A binder for this site on a bacterial NIPSNAP family protein faces a mixed chemical problem. Helices, strands and a connecting loop present acidic and basic side chains beside nonpolar groups and exposed backbone, and any polar group that the binder covers must be compensated for the water it loses.

The target sequence is: MTAMSERIFELRTYVTNPGKLAALHRRFREHTLGLFERHGMEVVGFFTPTEGPDAERTLIYLLAFPDRATADQAWQNFRTDPDWIKAKDESEVDGPLMERIESQFLDPTDYSPVR

The starting design, a helical minibinder of 81 residues, is: GSESEFTLGITFEELIAKMRAAAENPKEAAALQKHPDYIWYQYEWAVKEIKKASGGKLSDEEIKALAFEKAREVLKKLAKQ

Folding the sequences together gives this model.
């Protein structure tokens, strides 16, 4: 591997329905993190906004993948995992958690300490 | 119930391909690129809700077609923002 290994990143923004952020956090802690590990999906970080109109309903996280094709395959494997399907269904027995989901793929700059 | 019937045999990739093919303008294509997981999520929930409301009287193909149109309406709304 060269000293200038380049990865692709995916920034994901989840905005929950009112009152549902705790359930989303619980799903990440209890299921999603382990499933990301199982499918080789590297987490760079999880964040919540410090302020703003949707701060109490927002989770932001950054994933890293070797390339876009690997990211697409990892997500396909994740989405079809029966453990994920069960965890998602259980978390949503009282209705949908999510009001909005956004995704953006990113290339790191050469000065980024995360690359 | 607790069992997921959210796809009715369609995958995320197949749904997104159908949505891309149905996109009527560049704003819809751009919205789909930013929100593919939300469109899929809306489709999944539409399948659950239509199946429940139909009381077993609709075929899987009828449910999928209605859910597709609901998800397409969401895409159009996102494209106008």

None of these binders has been made or assayed; structures and outcomes alike are computed. Every swap is in the binder, and the partners that a binder residue touches are always the target's.

## Step 1: Position 37

We change aspartate 37 to tyrosine in the binder's third helix. The aspartate forms salt bridges with target Arg12 and Arg79, rests against Ile101 and lies near the like-charged Glu10.

This variant should bind the target far less tightly than the starting design, and it is dropped. No reliable bound structure emerges. The likely cause is that a bulky neutral ring cannot replace a small carboxylate facing arginines.

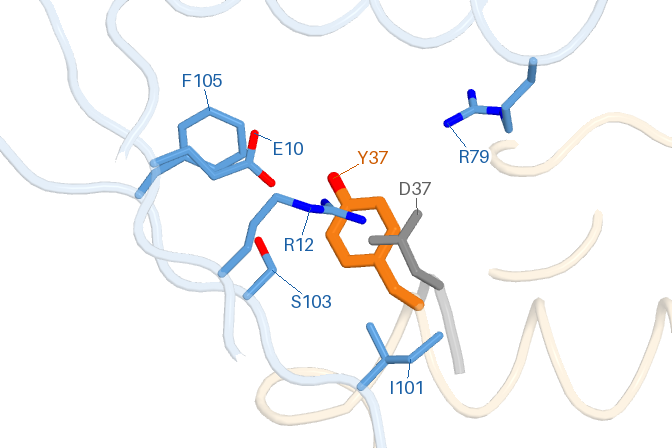
Aspartate 37 to tyrosine, with the old side chain gray, the new one orange and target residues, including Arg12, Arg79 and Ile101, blue. Only one of the repeated predictions is pictured each time, with dashes for its possible hydrogen bonds; the description keeps to bonds found in a majority of the models.

## Step 2: Position 38

Next we change tyrosine 38 to serine. The tyrosine lies across target strand residues Glu99, Arg100 and Ile101, and hydrogen bonds to the Glu99 backbone.

Swapped into the starting design, serine leaves predicted binding about the same and is not kept. It hydrogen bonds to the Ile101 backbone, which may offset the lost ring packing. Elsewhere, binder Glu13 loses its salt bridge to Arg79, and binder Tyr41 its contact with Ile101.

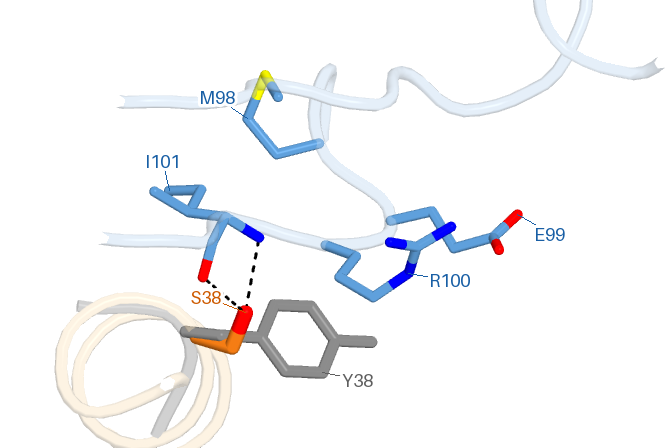
Tyrosine 38 to serine, beside target Glu99, Arg100 and Ile101.

## Step 3: Positions 12, 34 and 41

This step changes phenylalanine 12 to leucine, lysine 34 to leucine and tyrosine 41 to glutamate. Phe12 touches target Arg79, while Lys34 touches Glu102 and pairs backbone to backbone with Ser103. Tyr41 nestles among Lys88, Glu92, Pro96, Met98 and Ile101, hydrogen bonding to Glu92 and the backbone of Leu97 and Met98.

Introduced together, the swaps produce a large loss in predicted binding and are discarded. Both leucines preserve the old contacts. Glu41, however, loses the tyrosine's hydrogen bonds and brings negative charge near target Glu92, from which binder Trp45 also separates. Position 41 is the likeliest cause, though it is not isolated.

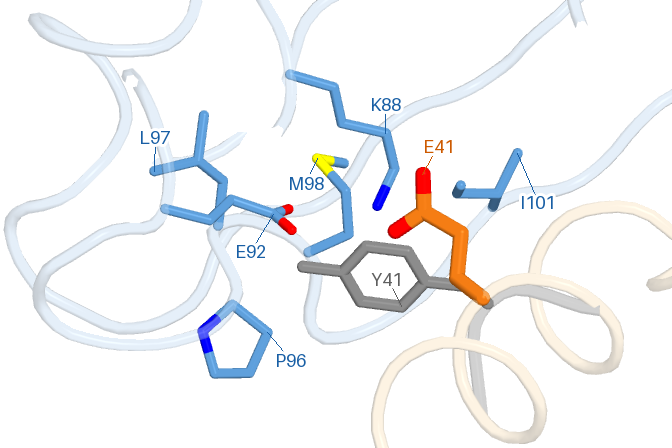
Tyrosine 41 to glutamate, among target Lys88, Glu92, Met98 and Ile101.

## Step 4: Positions 13 and 37

We change glutamate 13 to alanine and aspartate 37 to asparagine. Glu13, in the second helix, touches target Gln76 and pairs with Arg79; Asp37 pairs with Arg12 and Arg79.

For this variant, the modelled interface binds far worse, so neither swap stays. Its placement on the target is uncertain. Asparagine is close to aspartate in shape, which suggests that lost charge matters, although either swap could be responsible.

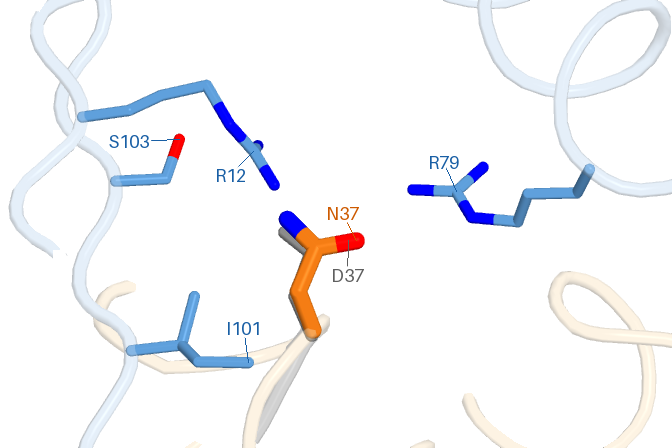
Aspartate 37 to asparagine, overlaid on the earlier design's pose near target Arg12 and Arg79.

## Step 5: Position 35

The swap is histidine 35 to serine, in the third helix, where the histidine leans on target Glu102.

The Ser35 variant should bind more tightly than the starting design, and it becomes the best design so far. Serine only grazes Ile101 and Glu102, but neighbouring binder Lys34 gains a salt bridge with Glu102. Removing the ring may give these charges room to meet.

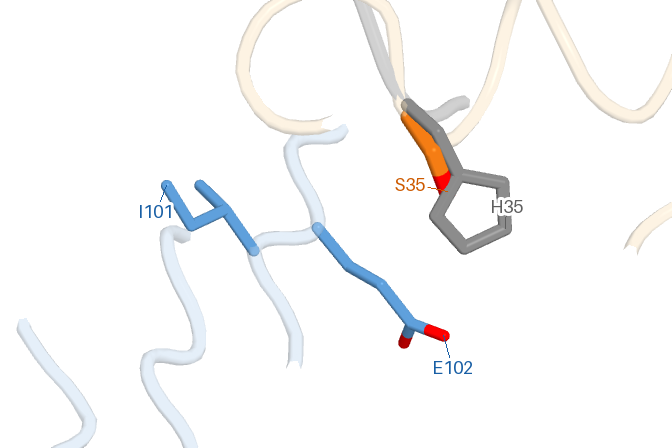
Histidine 35 to serine, next to target Ile101 and Glu102.

## Step 6: Positions 2, 12 and 45

We change serine 2 to glutamate, phenylalanine 12 to tyrosine and tryptophan 45 to lysine. Ser2 brushes target Ile85, and Phe12 lies against Arg79. Trp45 covers Glu92, Gly95 and Pro96 and hydrogen bonds to Glu92.

Swapped into the best design so far, this set severely impairs predicted binding and is rejected. There is no dependable complex to inspect. A flexible lysine plausibly cannot cover the loop as a flat indole does, but the other swaps may contribute.

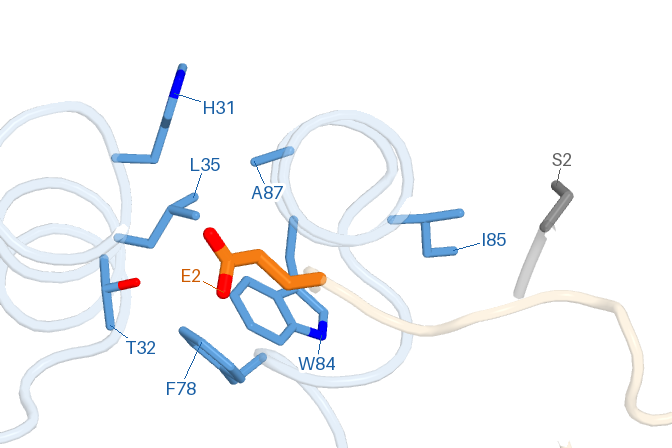
Serine 2 to glutamate, overlaid on the earlier design's pose with target Phe78, Trp84 and Ile85.

## Step 7: Position 3

In the first helix, we change glutamate 3 to leucine. The glutamate makes only glancing contact with target Arg79 and Ile85.

Introduced into the best design so far, leucine produces essentially no net change in computed binding and is not adopted. It settles against Thr80, a contact apparently too modest to matter here.

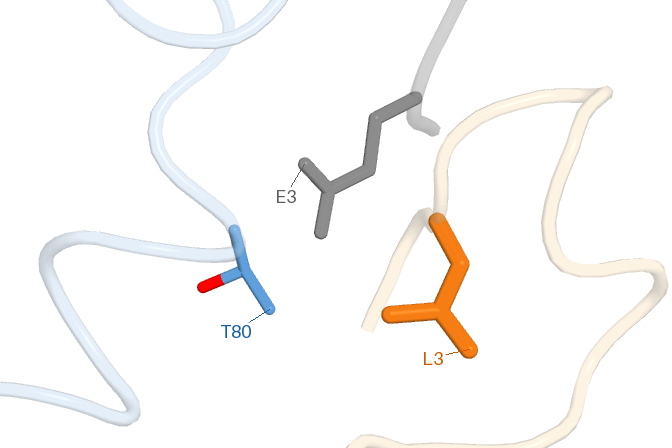
Glutamate 3 to leucine near target Thr80, with the old binder overlaid on the new pose.

## Step 8: Positions 12 and 38

The swaps are phenylalanine 12 to tryptophan and tyrosine 38 to phenylalanine. Phe12 contacts target Arg79, and Tyr38 spans Glu99 to Ile101 while bonding to the Glu99 backbone.

For this variant, the interface is predicted to bind better, and both swaps are carried forward. The new rings keep the same partners, although the Glu99 hydrogen bond disappears and binder Asp37 loses contact with Arg79 and Ile101. Tryptophan may offer the arginine a broader face, or phenylalanine may avoid the cost of burying a hydroxyl; the contacts do not settle the matter.

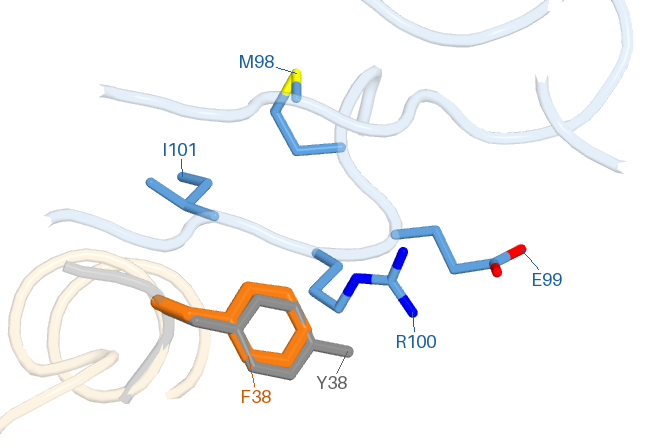
Tyrosine 38 to phenylalanine, against target Glu99, Arg100 and Ile101.

## Step 9: Positions 13, 37 and 38

We change glutamate 13 to histidine, aspartate 37 to tyrosine and phenylalanine 38 to tyrosine. The acids pair with target Arg79 and Arg12, respectively, and Phe38 covers Glu99 to Ile101.

This variant should bind far less tightly than the best design so far and is set aside. It cannot be placed with confidence. As in step 4, removing the arginines' acidic partners is a reasonable explanation.

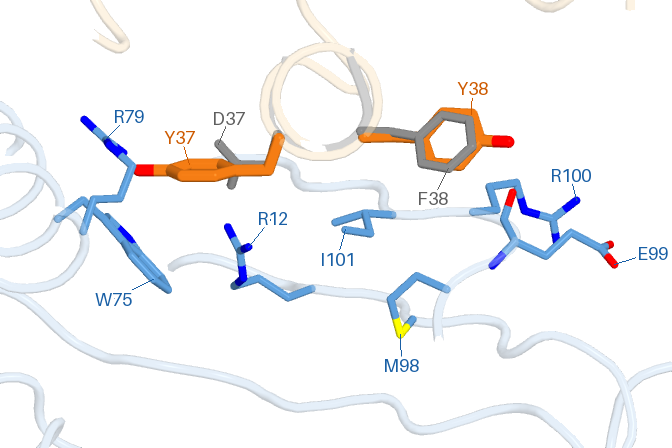
Aspartate 37 to tyrosine and phenylalanine 38 to tyrosine, overlaid on the earlier design's pose near target Arg12, Arg79 and Ile101.

## Step 10: Positions 37, 38 and 41

Here we change aspartate 37 to arginine, phenylalanine 38 to tyrosine and tyrosine 41 to glutamate. Asp37 pairs with target Arg12, Phe38 rests on the strand, and Tyr41 bonds to Glu92 and the loop backbone.

Swapped in together, these greatly weaken predicted binding, and none is retained. No trustworthy pose results. Repulsion is plausible, since Arg37 would face target Arg12 and Glu41 would face target Glu92.

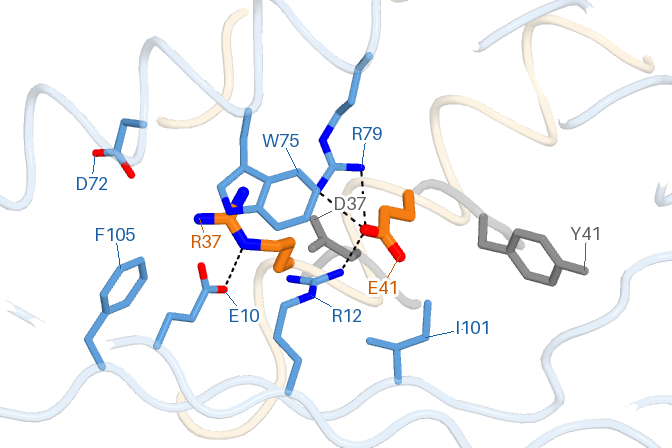
Tyrosine 41 to glutamate and aspartate 37 to arginine, with target Glu10, Arg12, Arg79 and Ile101.

## Step 11: Positions 1 and 41

We change glycine 1 to phenylalanine and tyrosine 41 to threonine. Gly1 has no lasting partner, whereas Tyr41 reaches between target Glu92 and the loop around Met98.

Introduced into the best design so far, the pair produces a large predicted loss in binding and is dropped. Phe1 skims Ile85 and Asp89, and Thr41 scarcely reaches Lys88 and Ile101, although binder Asp37 regains Ile101. Threonine has a hydroxyl, but is probably too short to deliver it where tyrosine does.

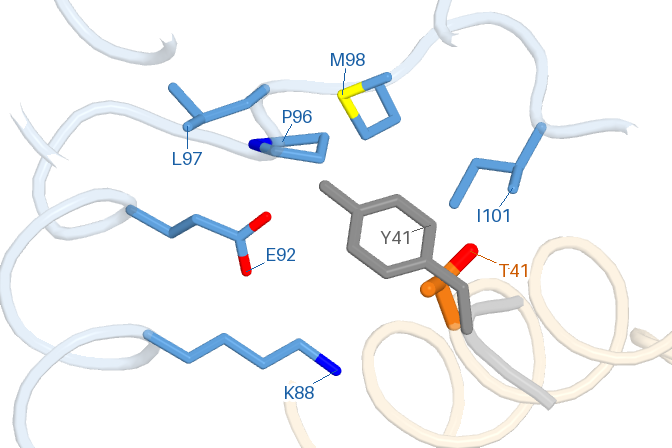
Tyrosine 41 to threonine, among target Lys88, Glu92, Leu97, Met98 and Ile101.

## Step 12: Positions 3, 6 and 36

The swaps are glutamate 3 to leucine, phenylalanine 6 to histidine and proline 36 to alanine. At this stage neither Glu3 nor Phe6 touches the target consistently, and Pro36 only brushes Ser103.

For this variant, the modelled interface binds better, making it the best design so far. Leu3 sits against Thr80 and Ile85, His6 touches and hydrogen bonds to Asp89, and Ala36 has no stable partner. The first helix appears to gain a foothold, and alanine may steady the third. Leucine alone made little difference in step 7, so the gain may depend on the accompanying swaps.

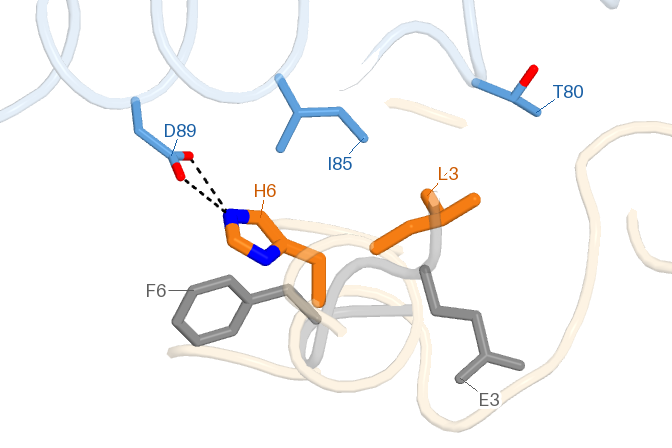
Glutamate 3 to leucine and phenylalanine 6 to histidine, facing target Thr80, Ile85 and Asp89.

## Step 13: Positions 38 and 44

We change phenylalanine 38 to tryptophan and glutamate 44 to aspartate. Phe38 lies along target Glu99 to Ile101, and Glu44 forms a salt bridge with Lys88.

This variant should bind less tightly than the best design so far and is not kept. Trp38 adds contact with Met98 and Asp44 preserves the salt bridge, so the contacts do not explain the loss. The larger ring or shorter acid may fit with some strain.

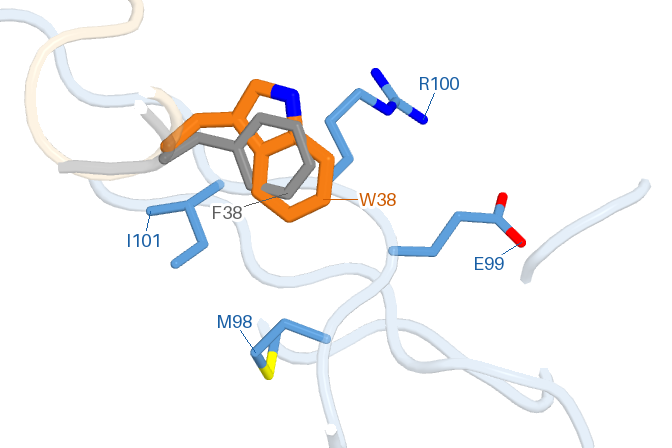
Phenylalanine 38 to tryptophan, beside target Met98 through Ile101.

## Step 14: Position 41

We change tyrosine 41 to arginine. The tyrosine contacts target Glu92, Pro96, Met98 and Ile101, with hydrogen bonds to Glu92 and the loop backbone.

Swapped into the best design so far, arginine sharply impairs predicted binding and is rejected. No convincing bound arrangement remains. Although arginine could in principle pair with Glu92, this pocket seems to prefer a rigid ring tipped with a hydroxyl.

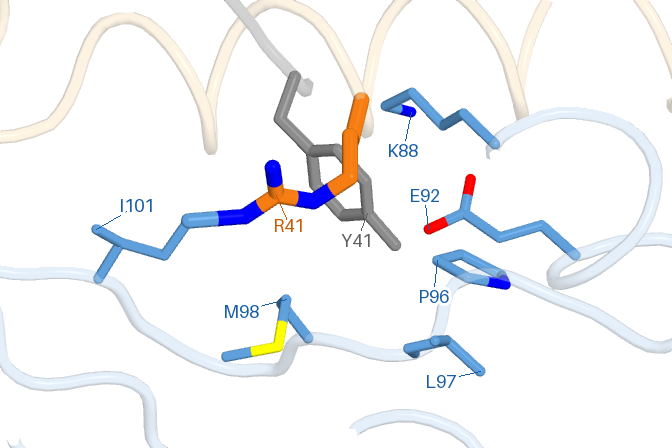
Tyrosine 41 to arginine, among target Glu92, Pro96, Met98 and Ile101.

## Step 15: Positions 35, 38 and 41

This step changes serine 35 to alanine, phenylalanine 38 to asparagine and tyrosine 41 to phenylalanine. Ser35 lightly touches target Ile101 and Glu102, Phe38 covers the strand, and Tyr41 bonds to Glu92, Leu97 and Met98.

Introduced together, the swaps produce a large loss in expected binding and are discarded. The binder's position is unresolved. Losing the Tyr41 hydroxyl is a likely cause, since position 38 tolerated a small polar residue in step 2, but the effects cannot be separated.

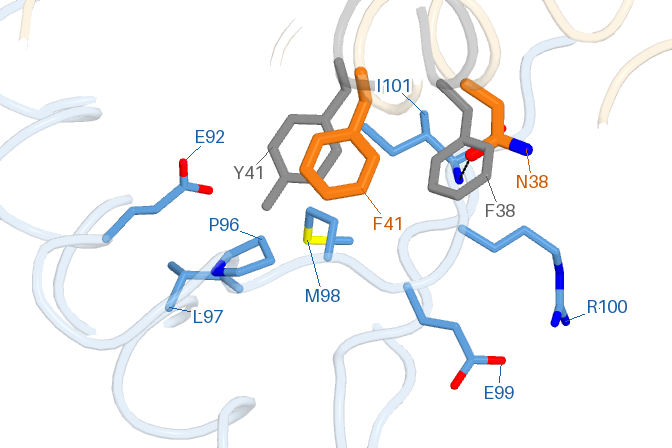
Tyrosine 41 to phenylalanine and phenylalanine 38 to asparagine, with target Glu92 and Pro96 through Ile101.

## Step 16: Positions 3, 12 and 38

We change leucine 3 to glutamate, tryptophan 12 to phenylalanine and phenylalanine 38 to tyrosine. Leu3 touches target Thr80 and Ile85, Trp12 touches Arg79, and Phe38 spans Glu99 to Ile101.

For this variant, the computed interface binds worse, and the swaps are not adopted. All three positions keep their partners, and Tyr38 recovers its bond to the Glu99 backbone. Binder Asp37 regains Arg79 but again approaches the like-charged Glu10. That repulsion or reduced nonpolar burial may outweigh the restored polar contacts.

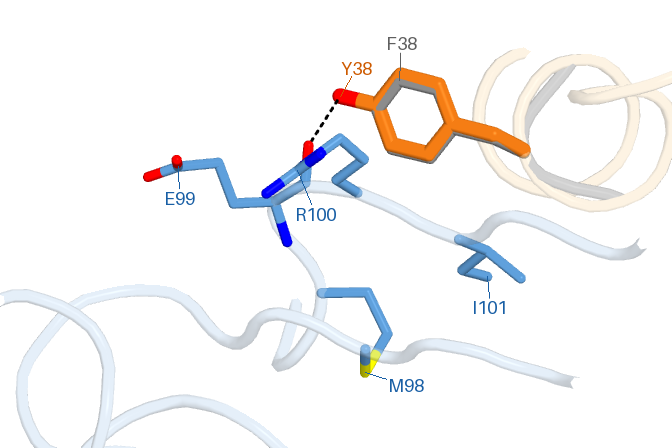
Phenylalanine 38 to tyrosine, against target Glu99, Arg100 and Ile101.

## The resulting design and what the target wants

The best design overall comes from step 12 and is predicted to bind far better than the start, with a confidently modelled interface. Its new residues are Leu3, His6, Trp12, Ser35, Ala36 and Phe38.

Its sequence is: GSLSEHTLGITWEELIAKMRAAAENPKEAAALQKSADFIWYQYEWAVKEIKKASGGKLSDEEIKALAFEKAREVLKKLAKQ

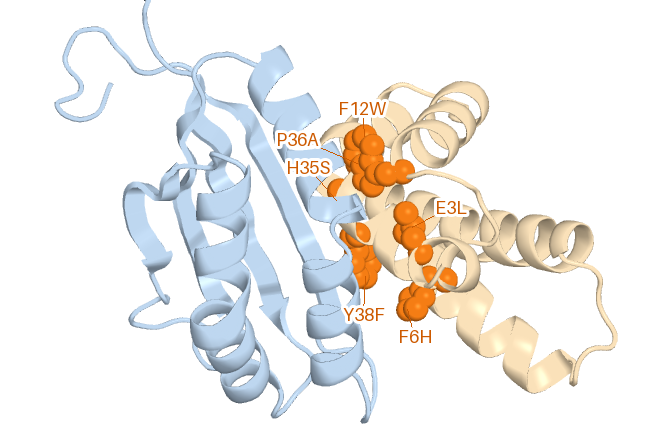
The final complex, with the target pale blue, the binder pale orange and side chains that differ from the start as orange spheres.

The predictions favor an interface centred on the binder's third helix. Tyrosine at 41 bonds to target Glu92 and the loop backbone, and aspartate at 37 pairs with Arg12; single swaps support both choices. With less direct evidence, they favor tryptophan at 45 over the loop, glutamate at 44 beside Lys88 and phenylalanine at 38 on the strand. A small serine suits position 35, while the backbone at 34 pairs with Ser103.

Around this core, the favored design sets Trp12 and Glu13 against target Arg79, Leu3 against Thr80 and Ile85, and His6 against Asp89. The predictions argue against removing the acids that face the arginines, replacing Tyr41 with a short or charged side chain, and assuming that an extra contact means tighter binding.